Scientist: The target is a DUF4279 domain-containing protein from the Terrabacteria group: MSYEIDICCHVSGNDFSPNKAEKLIELKFENKIEVGDLILIGKFKDTLSIIGSASLSPFSNQDKFSDDYLINFIELLSENIDILKSCGVQNFDLSLGIFYKDQCNFSFSSQIIKLLNQTGLTLNISCFQIEN

The starting nanobody, numbered sequentially along its chain, is: QVQLVESGGGLVQAGGSLRLSCAASGSIFDLRRVGWYRQAPGKQRELVATILNNGGTNYADSVKGRFTISRDNAKNTVYLQMNSLKPEDTAVYYCRHRLNFLGEWLFYWGQGTQVTVSS

Computed backbone of the complex, before any changes:
């Protein structure tokens, strides 16, 4: 039995421009949306965005859940929260996706819980049962 | 809408090479995670290779050293270079794209391209 995981942090703000922010800091954003952009996919399709937004994802190329995978990414976010806020980010959505066929079991160590508490980040978990 | 279209399959002799392409519509967003999967007749679909938006790659042991996954973000296209092909590589090859967009996890599969390796 196998499952896949993925994690990203969606960042957004009324005065956030991901393209402008990339010129000022060393972070590389994915799925960048500027204020006024037409949303082309997903549940907000065909609406104009009233906020700037982008995603950050871990550097690691891991397919399996591990404490190091989560810790390393949360630490990266922690190191950059203040500079991202200075660029206009008002909201952080740390999202963990779990993609499984039958059943998966995982746990969060006390270290992960402590780190989330220290950063103030909420970990959002989405579980998807997928077929082959 | 986002659509994935595989191409580049075909019939090839053992020891030969093929290059598969997976093109995605929707060039205004970064592909988060793209994978090549294959399914031989009577077998379950198996992961062959993955590539992340940051260039990180992973390969199944059975293809390591023979297959290379790569991406061209400007064309929203992912490639699988398959060298030193063996008859056991015969399968339908599918690409799969997964991303989180505005808080929503999205999945896309291609329709598949046939690769046949004759001995």
């Amino acid at each position: 039995m196998s499952y896949e995981i993925d994690i990203c942090c969606h960042v957004s703000g009324n005065d956030f421009s991901p393209n402008k922010a990339e010129k000022l800091i060393e972070l590389k954003f994915e799925n960048k949306i500027e204020v006024g952009d037409l949303i082309l996919i997903g549940k907000f399709k065909d609406t104009l965005s009233i906020i700037g937004s982008a995603s950050l994802s871990p550097f690691s190329n891991q397919d399996k859940f591990s404490d190091d995978y989560l810790i390393n990414f949360i630490e990266l976010l922690s190191e950059n929260i203040d500079i991202l806020k200075s660029c206009g980010v008002q909201n952080f959505d740390l999202s963990l996706g779990i993609f499984y066929k039958d059943q998966c079991n995982f746990s969060f160590s006390s270290q992960i819980i402590k780190l989330l508490n220290q950063t103030g980040l909420t970990l959002n978990i989405s579980c998807f049962q997928i077929e082959n | 809408q986002v659509q994935l279209v595989e191409s580049g399959g075909g019939l090839v002799q053992a020891g030969g090479s093929l290059r598969l392409s997976c093109a995605a519509s929707g060039s205004i967003f970064d592909l988060r995670r793209v994978g090549w999967y294959r399914q031989a007749p009577g077998k379950q679909r198996e992961l062959v290779a993955t590539i992340l938006n940051n260039g990180g790659t992973n390969y199944a042991d059975s293809v390591k050293g023979r297959f290379t996954i790569s991406r061209d973000n400007a064309k929203n296209t992912v490639y699988l270079q398959m060298n030193s092909l063996k008859p056991e590589d015969t399968a339908v090859y599918y690409c799969r794209h997964r991303l989180n967009f505005l808080g929503e996890w999205l999945f896309y599969w291609g329709q598949g391209t046939q690769v046949t390796v004759s001995s």

Every structure and outcome here reflects how a prediction model sees the interface, and none is a laboratory measurement.

What does R33→F + G56→Y do, in the binder's CDR1 and CDR2?

Colleague: It ranks about the same, so the starting design remains the current lead. Binder R33 gives up a salt bridge with target D63, and the phenylalanine only grazes target E4. Meanwhile, the tyrosine rests against target N61 and D63, where glycine hardly reached N61. The new packing may offset the lost charge pair.

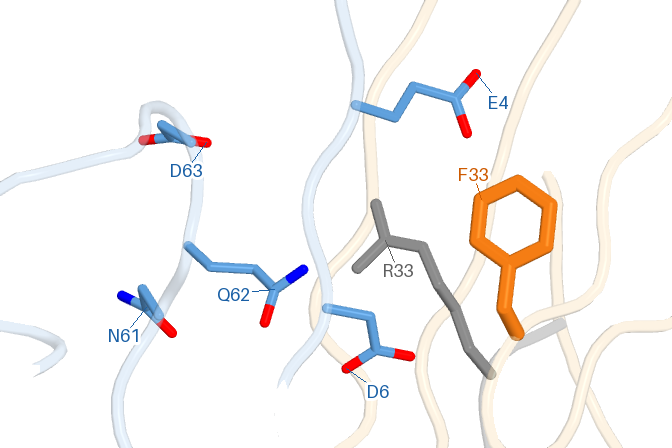
Binder R33→F is shown near target E4, D6, N61, Q62 and D63, with the old side chain gray, the new one orange and target residues blue. Dashes in these pictures mark polar contacts in a single prediction; the description keeps to bonds found in a majority of the models.

Scientist: What about N54→V + G56→S, both in CDR2?

Colleague: The pair is predicted to be tolerated, without a gain, and is not kept. Binder N54 hydrogen-bonds to the backbone of target F59. Valine's side chain cannot do that, and packs against F59 instead. Serine at 56, like glycine, makes only glancing contact with target N61.

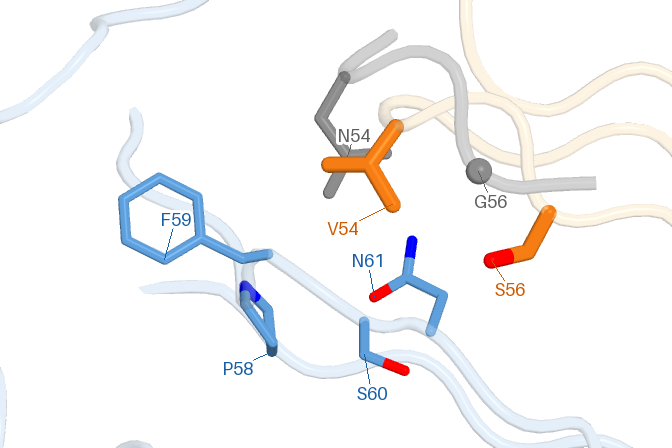
Binder N54→V + G56→S is shown beside target P58, F59, S60 and N61.

Scientist: How does F29→Y + L102→F fare, in CDR1 and CDR3?

Colleague: Computed binding is essentially unchanged, and the current lead stays. Binder Y29 keeps the contact with target I41, adds I33 and L40, and hydrogen-bonds to the L40 backbone. Binder F102 extends leucine's contacts with target H10 and I39 to I33, F44, I51 and S53. Elsewhere, binder R33 switches its salt bridge from target D63 to D6. The contacts don't explain why the broader packing brings no benefit.

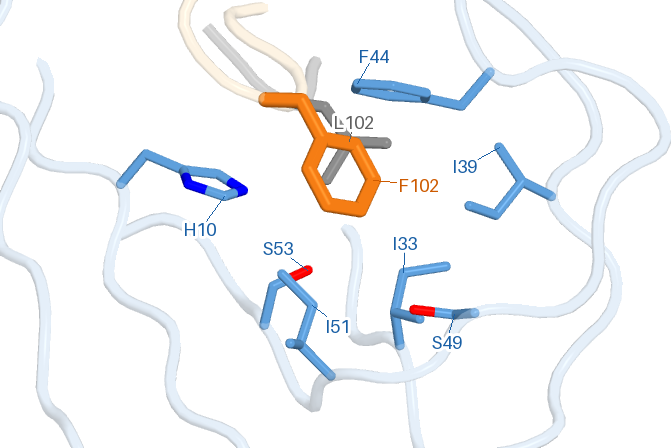
Binder L102→F is shown among target H10, I33, I39, F44, S49, I51 and S53.

Scientist: And F29→Y + F101→I, in the same two loops?

Colleague: That design ranks better and becomes the current lead. Tyrosine keeps a ring against target I41, reaches N31, I33 and L40, and offers a hydroxyl suited to its hydrogen bond with the L40 backbone. The smaller binder I101 retains target N31 and I41 but gives up I33. Since Y29 brought no net gain alongside F102, its partner seems to matter, although neither mutation is isolated here.

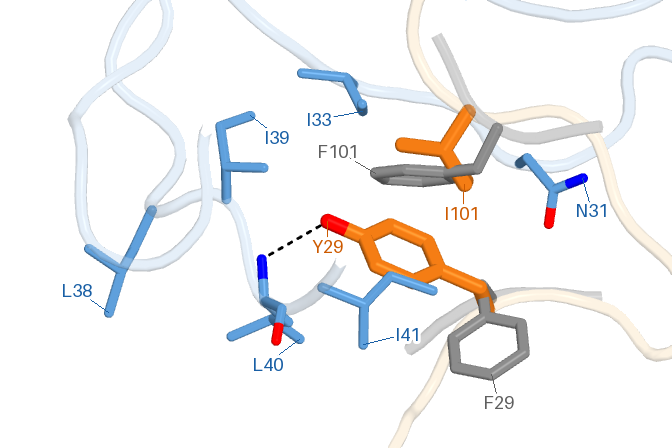
Binder F29→Y + F101→I is shown with target N31, I33, L38, I39, L40 and I41.

Scientist: What happens with D30→T + L99→F, again in CDR1 and CDR3?

Colleague: They are expected to enhance affinity, and both are carried forward. Binder D30 bonded to target N31 only through its backbone. Threonine keeps that bond, adds a side-chain hydrogen bond to N31, and packs against target E30. Removing a negative charge beside that glutamate may also help. Binder F99 lies against target I41 as leucine did, so the visible change is mostly at 30, though the credit belongs to the pair.

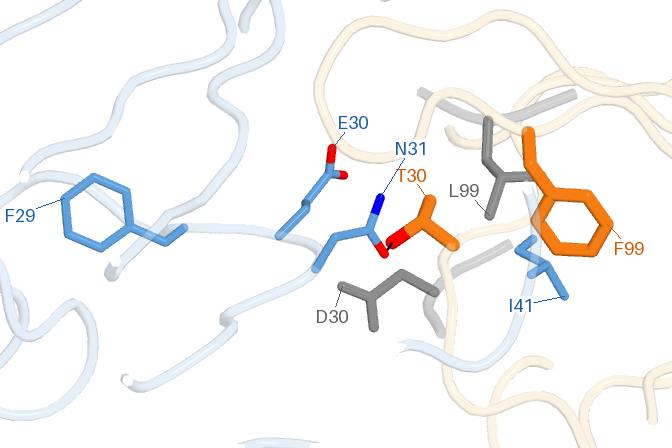
Binder D30→T + L99→F is shown near target F29, E30, N31 and I41.

Scientist: How about N100→Y + G103→L, within CDR3?

Colleague: Computed binding goes down, so the current lead stands. Binder Y100 preserves asparagine's contacts with target C8, N31 and S95 and adds packing on H10 and S95. Binder L103 meets target H10 and D93, which glycine scarcely reached. Two larger side chains around H10 might shift the binder, whose CDR2 loses contacts with target N61, but the local contacts don't explain the drop.

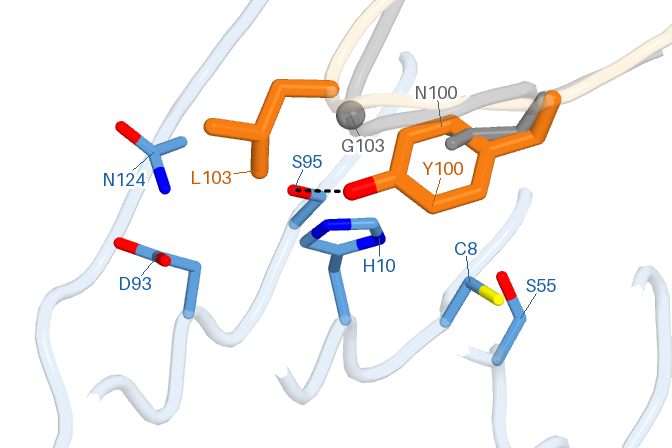
Binder N100→Y + G103→L is shown with target C8, H10, S55, D93, S95 and N124.

Scientist: What does L52→N + F107→N do, in CDR2 and CDR3?

Colleague: It is predicted to be severely damaging and is dropped. Binder L52 packed against target Q62 and D63, whereas asparagine just brushes S60. Binder F107 sat against two target rings, F99 and F128, and its replacement hardly reaches even the first. A short polar side chain is probably a poor match for that aromatic surface, though either mutation could contribute.

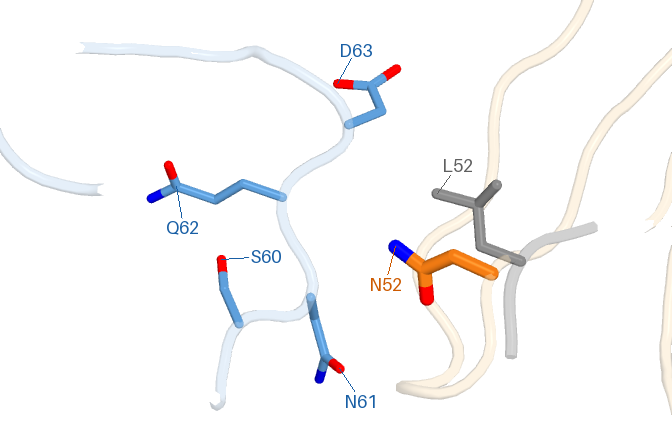
Binder L52→N is shown beside target S60, N61, Q62 and D63.

Scientist: And N53→R + N54→S, neighbors in CDR2?

Colleague: The design ranks level with the current lead and is not adopted. Binder N53 hydrogen-bonded to target N61. Arginine holds N61 through its backbone, forms a salt bridge with target E30, and contacts S57 and P58. At binder 54, serine moves the hydrogen bond from the backbone of target F59 to that of N61. The extra polar contacts may only repay the cost of shedding water.

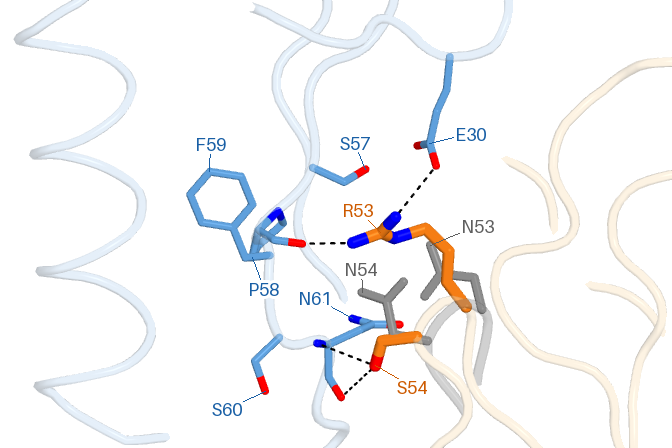
Binder N53→R + N54→S is shown with target E30, S57, P58, F59, S60 and N61.

Scientist: What comes of L102→D + F107→Q in CDR3?

Colleague: This pair is expected to reduce affinity sharply, so neither is kept. Binder L102 covered target H10, I33 and I39, while aspartate only skims H10 and F44. Binder Q107 loses the packing against target F99 and F128, leaving faint contacts with F99 and I130. Both mutations take a hydrophobic side chain off a largely nonpolar patch, which plausibly accounts for the loss.

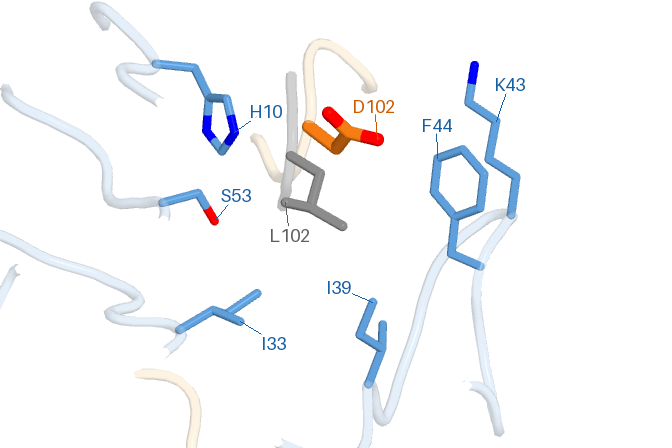
Binder L102→D is shown near target H10, I33, I39, K43, F44 and S53.

Scientist: How does R98→T + G103→L do, also in CDR3?

Colleague: Computed binding goes up, making this the current lead. Binder R98 had a salt bridge with target D6 and packed against target F99, which threonine only grazes. However, binder R33 now packs on that ring, and binder T50 and L52 engage target E4, so shortening 98 may let its neighbors settle differently. Binder L103 again adds packing on target H10 and D93. That leucine can evidently be accommodated, which suggests the earlier setback involved Y100, alone or in combination with it.

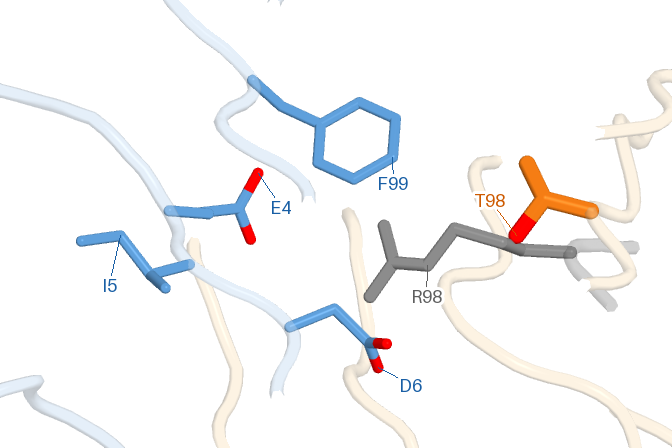
Binder R98→T is shown beside target E4, I5, D6 and F99.

Scientist: What about L103→R + Y108→F, in the same loop?

Colleague: It is predicted to be neutral, leaving the current lead in place. Binder R103 packs on target H10 and D93 as leucine did, and adds a salt bridge with D93 and a hydrogen bond to S12. Binder F108 rests on target I41, which tyrosine only brushed. The packing shared by leucine and arginine may matter more than the charge.

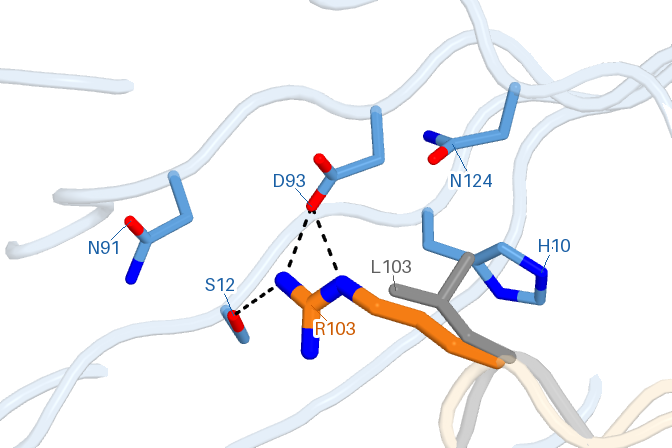
Binder L103→R is shown with target H10, S12, N91, D93 and N124.

Scientist: And R33→V + T98→L, in CDR1 and CDR3?

Colleague: That ranks worse and is set aside. Valine keeps binder R33's contact with target F99 but loses its salt bridge with target E4. Binder L98 packs on that same ring more fully than threonine, while binder F107 loses contact with it. The missing charge or the disturbed aromatic packing could be responsible. Replacing R33 was tolerated earlier, but binder R98 was then present to pair with the target's acidic residues.

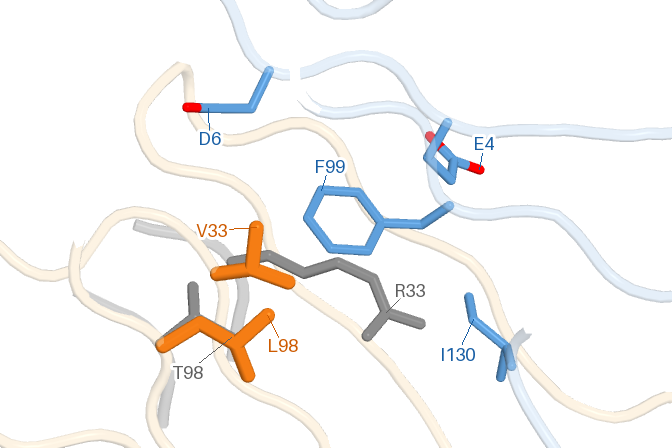
Binder R33→V + T98→L is shown near target E4, D6, F99 and I130.

Scientist: What happens with F99→L + N100→L in the binder's CDR3?

Colleague: Computed binding holds about steady, and the current lead is unchanged. Binder L99 makes only slight contact with target I41, where phenylalanine packed. Binder L100 trades hydrogen bonds to target H10 and S95 for packing on H10, and binder Y29 loses its bond to the target L40 backbone. Those hydrogen bonds appear dispensable in this setting.

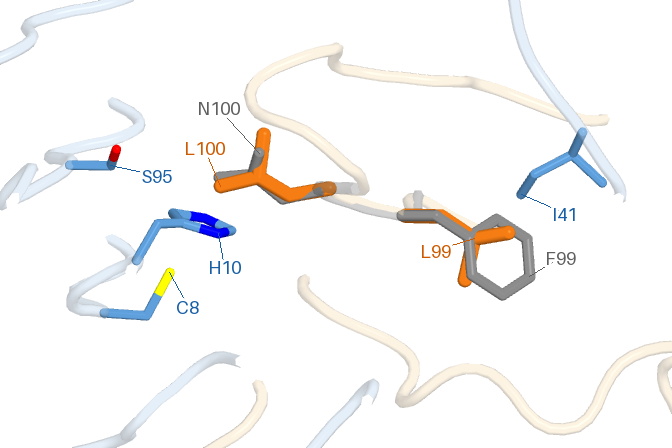
Binder F99→L + N100→L is shown with target C8, H10, I41 and S95.

Scientist: How about F99→Y + I101→G, in that same stretch?

Colleague: The combination is predicted to be damaging and is not carried forward. Binder Y99 still lies against target I41. Glycine at 101 loses isoleucine's packing on target N31 and I41, making a backbone hydrogen bond to H10 instead. Next door, binder L102 moves from target I33 and I39 to H10 and S12. Glycine may loosen the loop and let it slip off the hydrophobic patch.

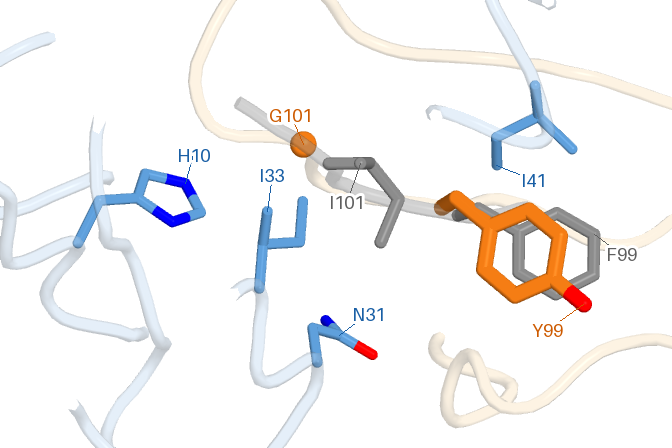
Binder F99→Y + I101→G is shown beside target H10, N31, I33 and I41.

Scientist: What does L106→Q + F107→Q do, further along CDR3?

Colleague: It ranks far worse, so the current lead stays. Binder Q106 keeps leucine's contact with target I41 but loses G42, and binder Q107 keeps target F99 but loses F128. Glutamine can reach these surfaces, but its polar amide probably substitutes poorly for a hydrocarbon side chain.

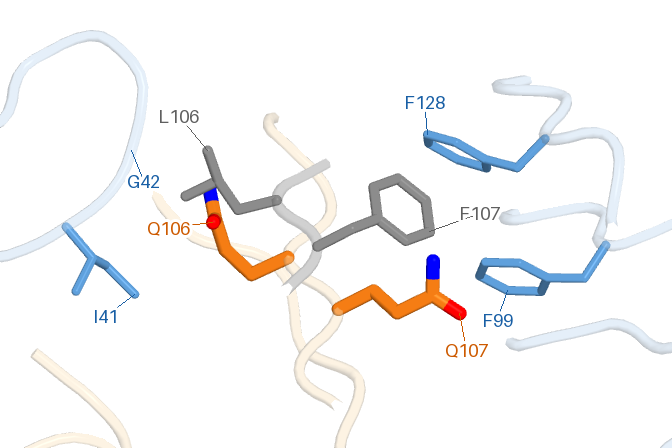
Binder L106→Q + F107→Q is shown with target I41, G42, F99 and F128.

Scientist: Which design is best overall?

Colleague: The one carrying F29→Y + D30→T + R98→T + L99→F + F101→I + G103→L. It ranks far better than the start, and its interface is predicted with confidence.

Its sequence is: QVQLVESGGGLVQAGGSLRLSCAASGSIYTLRRVGWYRQAPGKQRELVATILNNGGTNYADSVKGRFTISRDNAKNTVYLQMNSLKPEDTAVYYCRHTFNILLEWLFYWGQGTQVTVSS

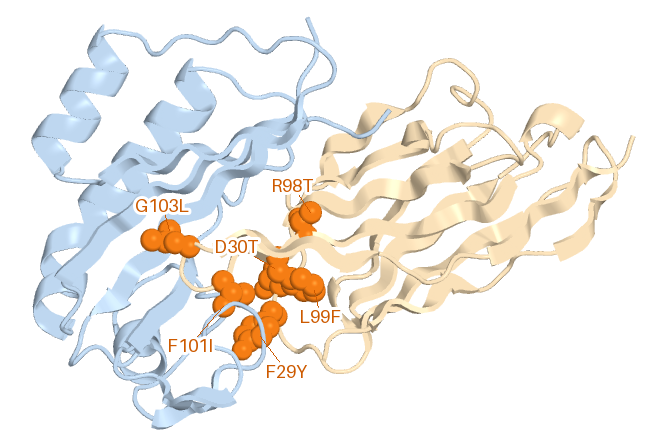
The whole final complex is shown with the target pale blue, the binder pale orange and the side chains that differ from the start as orange spheres.

Scientist: So what does this target want from a binder?

Colleague: The predictions favor hydrophobic cover on two patches. Target I33, I39, L40 and I41 take aromatic or aliphatic side chains at binder 28, 29, 99, 101, 102 and 106. Target F99 and F128 take the rings of binder W105 and F107. W105 was never varied, but all three large losses included a polar replacement of F107, each time with a second mutation.

Near the target's acidic residues, they favor positive or neutral side chains. Binder R32, also never varied, pairs with target D6 and E30, binder R33 pairs with target E4, and binder T30 sits against target E30 while bonding to N31. A small threonine at binder 98 works together with leucine at 103, where arginine also fits. Binder 53, 54 and 56 accept substitutions without evident gain.

The predictions argue against polar replacements at binder 52, 102, 106 and especially 107, glycine at 101, tyrosine at 100 alongside L103, and removing R33 while enlarging T98. These warnings all come from paired mutations, but together they favor preserving hydrophobic packing over simply adding polar contacts.